Interviewer: The target is a colicin D domain-containing protein from Haloferacaceae: MGDRHRNSGASTPEKFKHASDFGVSGSWNKENKQKFKRALIDHITDSDTIVIDGTYHNKPVIHLFNTVTNNNVITSQSGEFISGWALSEDQKKHITTTGDL

The starting antibody Fv is: VH: DVQLQESGPSLVKPSQTLSLTCSVTGDSKNFPFLSWIRKFPGNRLEYMGYVMGYGVAKYNPSLKSRISITRDTSKNQYYLDLNSVTTEDTATYYCANVGLYYWGQGTLVTVSA VL: DIVLTQSPATLSVTPGNSVSLSCRASQSVGSILHWYQQKSHESPRLLIKYASQLESGIPSRFRGRGRGTRFRLSINSVETEDFGMYFCQQSGHRNRTFGGGTKLEIK

Designer: Every structure and outcome here is predicted, and none is measured.

Interviewer: With each chain numbered sequentially, does heavy-chain K29Y/G99R reduce affinity?

Designer: Yes, predicted affinity decreases, so the start remains the baseline. Arg99 forms a salt bridge with target Asp53 but loses glycine's backbone hydrogen bond to it, while Tyr29 finds no steady partner. Pairing opposite charges is evidently not enough here.

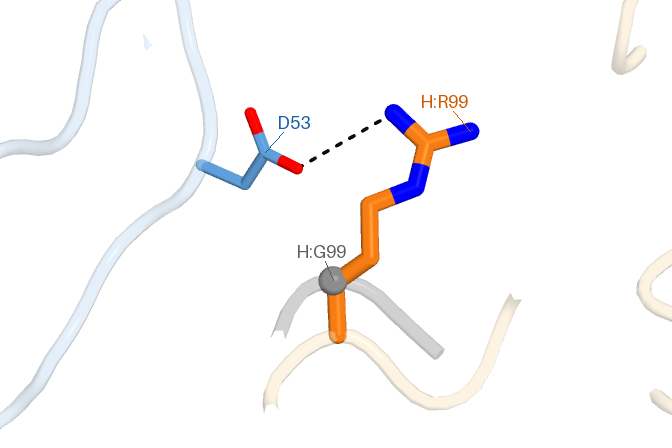
Heavy-chain G99R beside target Asp53, with the old side chain gray, the new one orange and target residues blue. Here and below, any dashes link polar atoms that lie close in one sampled model; the text counts only contacts that most of the models share.

Interviewer: I need a binder at least as good as the baseline. Does heavy-chain F33I/K58A with light-chain S31A clear that bar?

Designer: Yes, it is predicted to surpass it, and becomes the baseline. Heavy-chain Ile33 keeps target Ile62 and Gly79, gives up Leu64, and adds a backbone-to-backbone hydrogen bond with Gln77. The smaller side chain may let the backbones approach. Both alanines give up interactions, though the three mutations' effects cannot be separated.

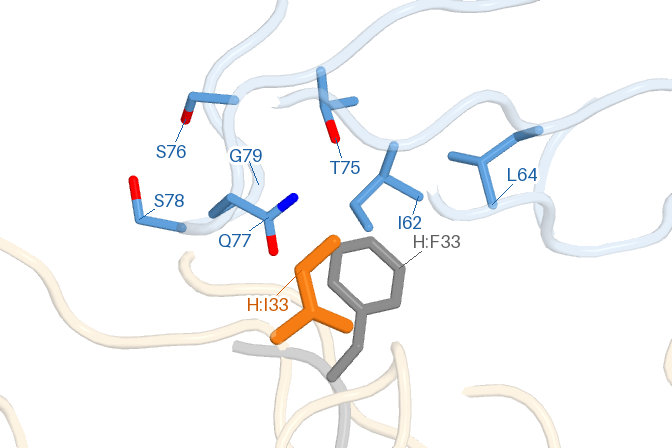
Heavy-chain F33I among target Ile62, Leu64, Gln77 and Gly79.

Interviewer: Is heavy-chain Y54F/N97Q likely to gain or lose affinity?

Designer: It is predicted to lose a great deal. Phe54 picks up target His5 and Asn7, while Gln97 only grazes Gln77. The cost may lie elsewhere: heavy-chain Met52, Val56 and Tyr101 lose interactions with target Gly79, Ile41 and Gln77, respectively.

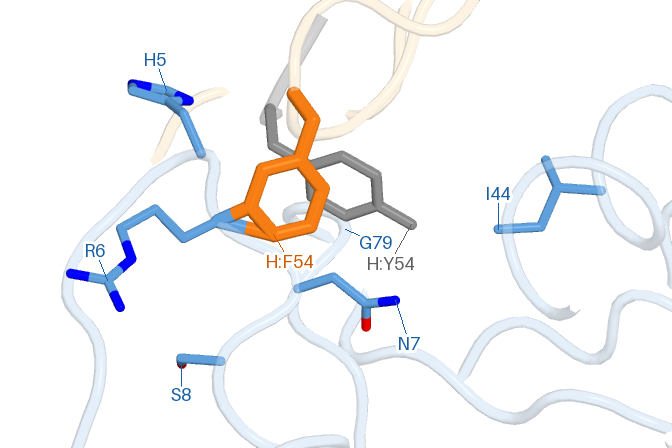
Heavy-chain Y54F with target His5, Asn7 and Gly79.

Interviewer: Does heavy-chain F31I/I33F reduce affinity?

Designer: Yes, modelled affinity drops. Restoring Phe33 recovers target Leu64 but sacrifices Gly79 and the backbone bond to Gln77, suggesting that this loop matters more than extra hydrophobic bulk. Heavy-chain position 31 stays marginal.

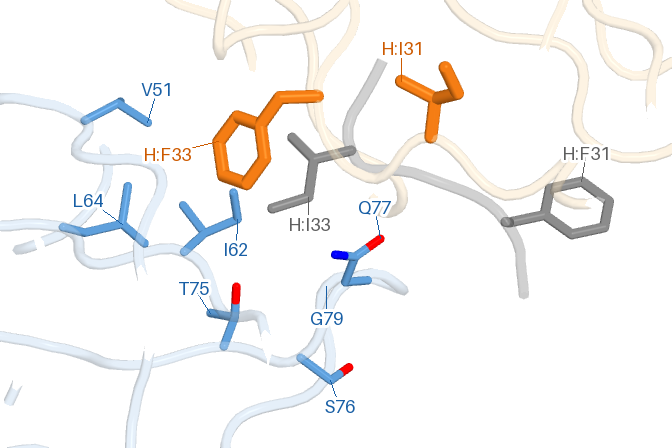
Heavy-chain F31I/I33F with target Ile62, Leu64 and Gln77.

Interviewer: Does heavy-chain Y101W with light-chain G92L at least match the baseline?

Designer: No, it is predicted to fall short. Heavy-chain Trp101 rests against target Gln77 without tyrosine's hydrogen bond or its contact with Asp53. Light-chain Leu92 only brushes target Thr96. The binder also shifts, losing packing against target Ile41, Ile62 and Thr97.

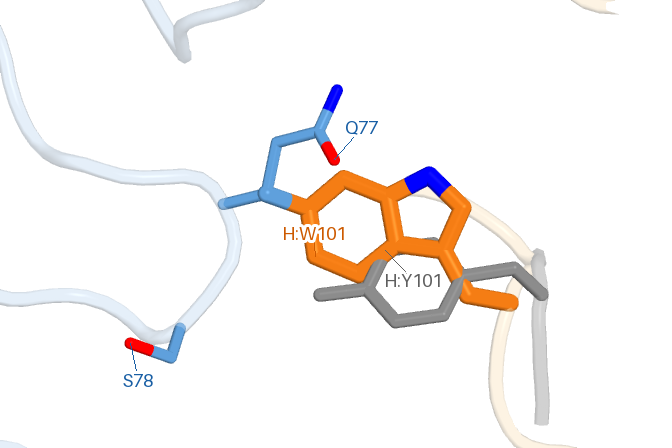
Heavy-chain Y101W near target Gln77 and Ser78, with the old binder laid onto the new pose.

Interviewer: Should heavy-chain V56A/Y101N gain or lose affinity?

Designer: A loss is expected. Ala56 seems too short to cover target Ile41 as valine does, and Asn101 loses the hydrogen bond to target Gln77. A new bond from heavy-chain Tyr50 to the target's Ile44 backbone apparently does not compensate.

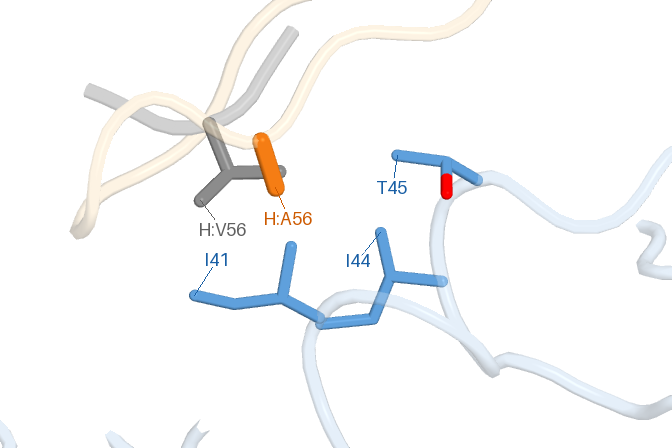
Heavy-chain V56A beside target Ile41, Ile44 and Thr45.

Interviewer: Does light-chain Y50R/R94I weaken binding?

Designer: Yes, predicted affinity falls sharply. In the baseline, Tyr50 lies against target Ile52 and Thr97 through Gly99, while Arg94 hydrogen-bonds to the target backbone at Thr45 and Asp46. The variant cannot be placed reliably, so there are no new contacts to explain the loss.

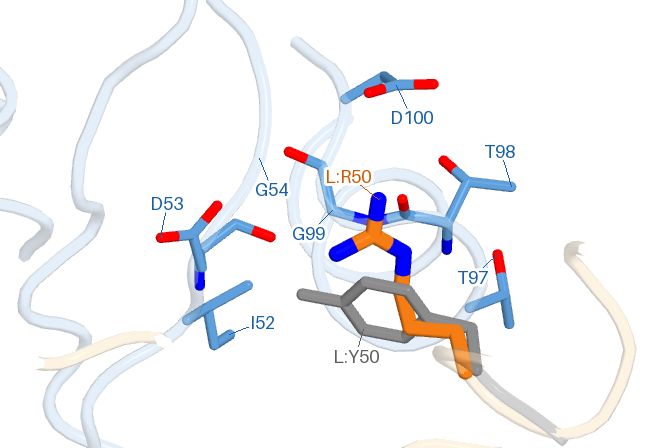
Light-chain Y50R laid onto the earlier pose, near target Ile52, Asp53 and Thr97.

Interviewer: Is heavy-chain Y101K with light-chain R94P at least as good as the baseline?

Designer: Yes, it is predicted to be better, and both mutations carry forward. Light-chain Pro94 trades arginine's hydrogen bonds for packing along target Ser47, Asp48 and Ile50, where a compact, rigid ring may fit well. Heavy-chain Lys101 has no lasting contact, so tyrosine's bond to target Gln77 appears dispensable.

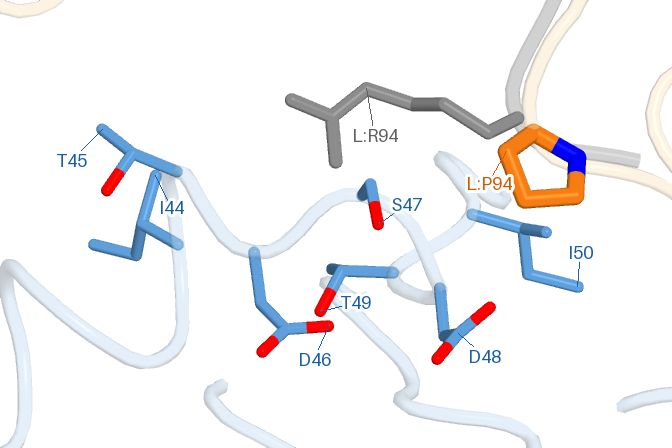
Light-chain R94P beside target Ser47, Asp48 and Ile50.

Interviewer: How do you assess heavy-chain G99I with light-chain S91A?

Designer: A large affinity loss is predicted. Neither position has much contact before or after, but the binder moves, and heavy-chain Ile33 loses its hold on target Gln77 and Gly79. Replacing a flexible glycine may reshape the binder's loop, though that mutation is not isolated.

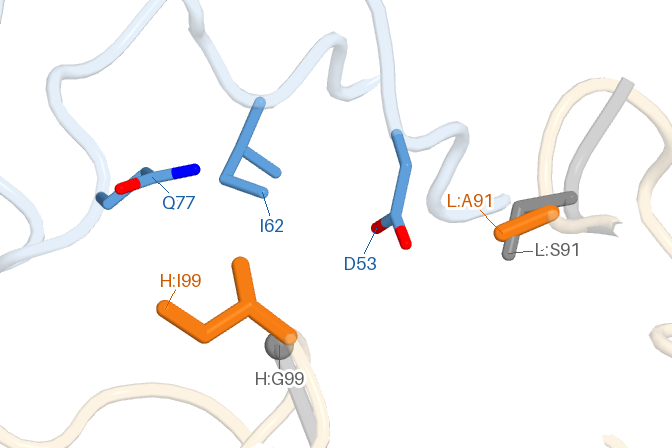
Heavy-chain G99I and light-chain S91A with target Asp53, Ile62 and Gln77, the old binder laid onto the new pose.

Interviewer: Does heavy-chain I33S/G53K with light-chain Y50I reduce affinity?

Designer: Yes, computed affinity drops steeply, and no dependable pose emerges. The mutations replace heavy-chain Ile33, which engages target Ile62, Gln77 and Gly79, and light-chain Tyr50, which covers the target's Thr97 region. Heavy-chain Lys53 also adds bulk and charge. Any of them could be responsible.

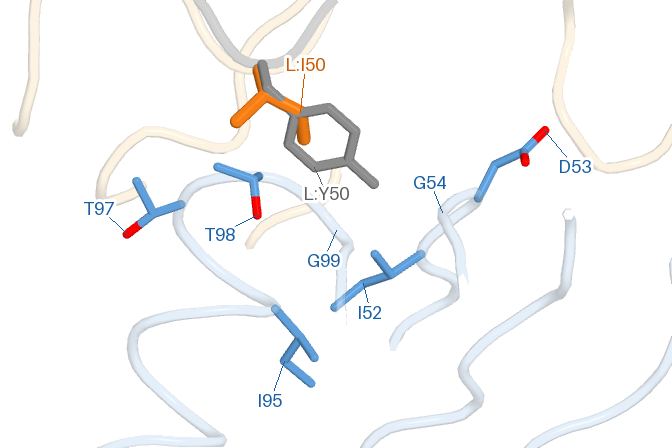
Light-chain Y50I laid onto the earlier pose, near target Ile52, Thr97 and Thr98.

Interviewer: Does light-chain G30D/I32D clear the baseline's bar?

Designer: No, it is predicted to fall far short, with no trustworthy placement. Gly30 has no steady partner in the baseline, but Ile32 sits against target Ile52 and Thr96. Burying a carboxylate there would probably be costly, since it must shed water without gaining an opposite charge.

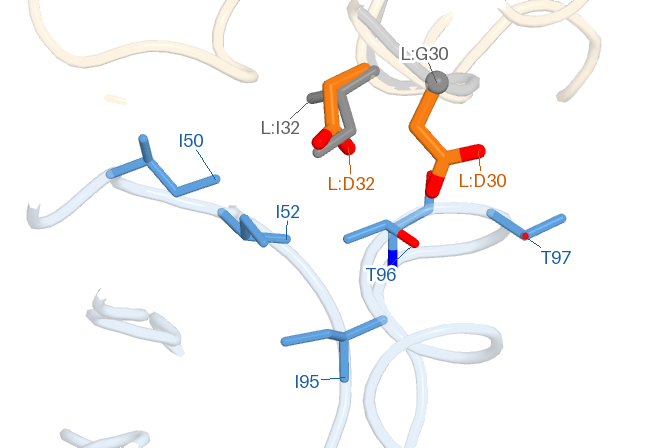
Light-chain G30D/I32D laid onto the earlier pose, near target Ile52 and Thr96.

Interviewer: Would heavy-chain I33F/Y54F with light-chain I32L gain or lose affinity?

Designer: It is expected to lose. Heavy-chain Phe33 keeps target Ile62 and Gly79 but again lacks the Gln77 backbone bond. Heavy-chain position 54 switches from target Gly2 and Asp3 to Arg6 and Asn7, and light-chain Leu32 loses target Ile52. All three new residues are hydrophobic, which suggests shape matters too.

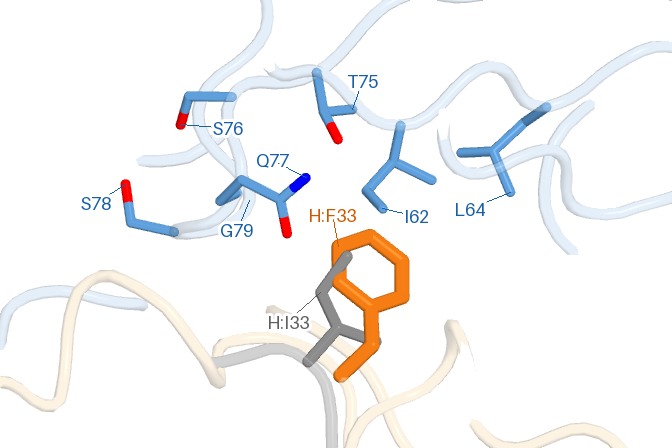
Heavy-chain I33F among target Ile62, Gln77 and Gly79.

Interviewer: Does light-chain Y50M/S91G reduce affinity?

Designer: No, predicted affinity increases, making this the baseline. Met50 keeps target Thr97 and Thr98 while shedding tyrosine's other contacts, and position 91 stays peripheral. Light-chain Lys49 and Gln53 now hydrogen-bond to the target backbone at Asp53 and Thr98, respectively. Flexible, uncharged methionine, perhaps helped by Gly91, may let those neighbors settle closer.

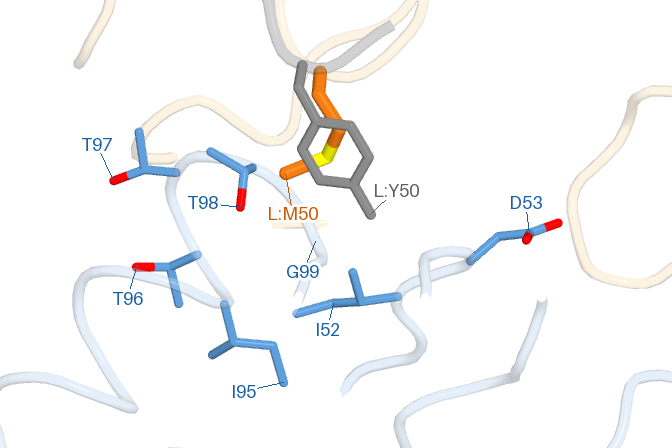
Light-chain Y50M beside target Asp53, Thr97 and Thr98.

Interviewer: Does heavy-chain Y50F/V56A with light-chain P94V measure up to that baseline?

Designer: No, modelled binding is weaker. The pose changes, with heavy-chain Phe50 leaving target Val51 for Ile44 and Thr45. Heavy-chain Ala56 merely skims target Ile41, light-chain Val94 loses target Thr49 and Ile50, and the backbone bond to target Gln77 disappears.

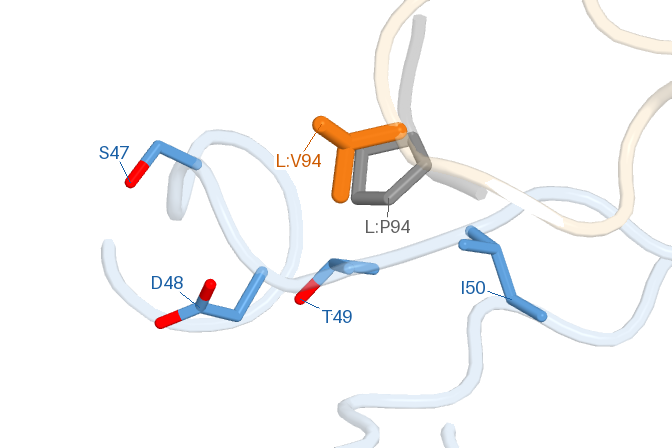
Light-chain P94V along target Ser47, Asp48, Thr49 and Ile50.

Interviewer: Is a gain or a loss likelier for heavy-chain I33V/Y50H/V56F?

Designer: The prediction is a large loss. Val33 retains the bond to target Gln77 but not the packing against Ile62, Ser78 and Gly79, so that bond alone seems insufficient. His50 hardly reaches target Val51, and Phe56 exchanges target Ile44 for Thr45.

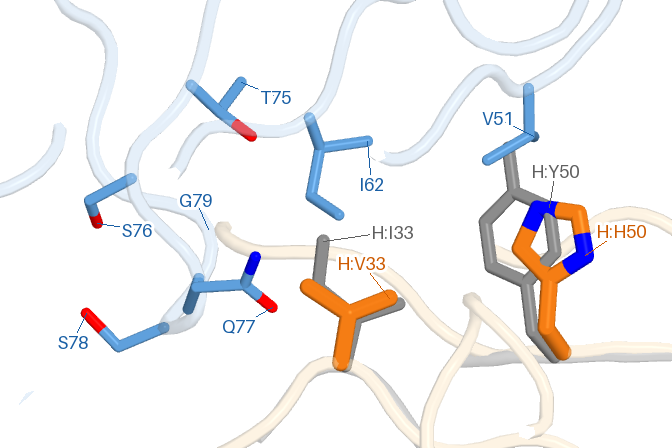
Heavy-chain I33V/Y50H with target Val51, Ile62 and Gln77.

Interviewer: Does heavy-chain I33L/Y54L lower affinity?

Designer: Yes, predicted affinity is much lower. Leu33 keeps target Ile62 and Gly79 but loses Ser78 and the Gln77 bond, perhaps because it branches differently from isoleucine. Leu54 loses tyrosine's faint contacts, and light-chain Lys49 no longer bonds to target Asp53.

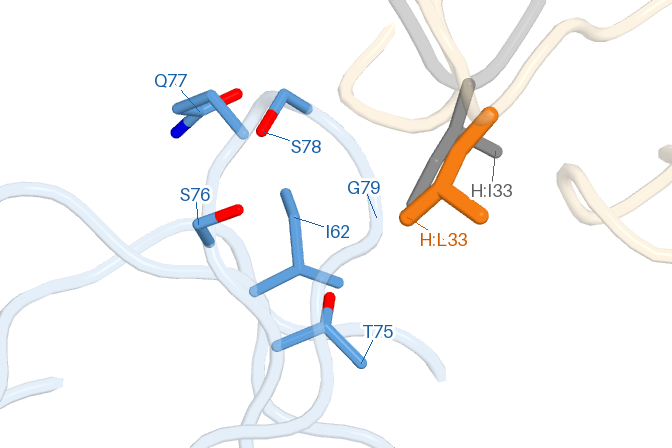
Heavy-chain I33L among target Ile62, Gln77, Ser78 and Gly79.

Interviewer: Which design is best overall?

Designer: The one with heavy-chain F33I/K58A/Y101K and light-chain S31A/Y50M/S91G/R94P. It is predicted to bind far better than the start, with a confidently modelled interface.

Its sequence is: VH: DVQLQESGPSLVKPSQTLSLTCSVTGDSKNFPILSWIRKFPGNRLEYMGYVMGYGVAAYNPSLKSRISITRDTSKNQYYLDLNSVTTEDTATYYCANVGLKYWGQGTLVTVSA VL: DIVLTQSPATLSVTPGNSVSLSCRASQSVGAILHWYQQKSHESPRLLIKMASQLESGIPSRFRGRGRGTRFRLSINSVETEDFGMYFCQQGGHPNRTFGGGTKLEIK

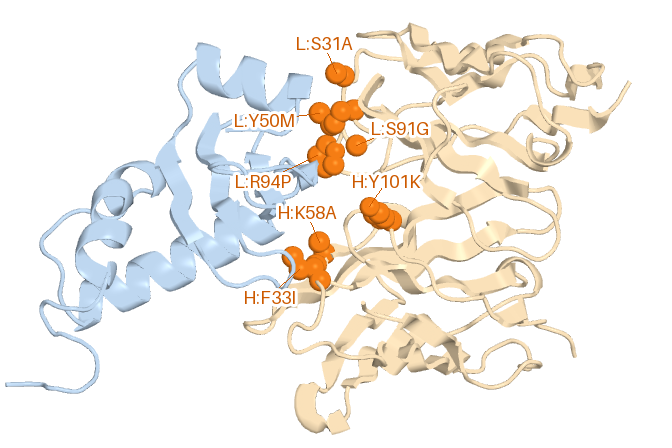
The final complex, with the target pale blue, the binder pale orange and side chains that differ from the start as orange spheres.

Interviewer: What does this target want from a binder?

Designer: Mutations always come in groups here, so individual preferences are inferences. On the heavy chain, the predictions favor Ile33, which combines packing against target Ile62, Ser78 and Gly79 with a backbone bond to Gln77. Around it, heavy-chain Tyr50, Met52, Val56 and Val98 offer hydrophobic surfaces to target Ile41, Ile44, Val51 and Ile62.

On the light chain, they favor hydrophobic Ile32 against target Ile52 and Thr96, flexible Met50 against target Thr97 and Thr98, and compact Pro94 along target Ser47 through Ile50. Light-chain Ala31, Lys49 and Gln53 add hydrogen bonds to the target backbone.

The predictions disfavor combinations that replace heavy-chain Ile33, even with close relatives, resize heavy-chain Val56, enlarge heavy-chain Gly99, substitute heavy-chain Tyr50 or Tyr54, or put charge at light-chain positions 32 and 50.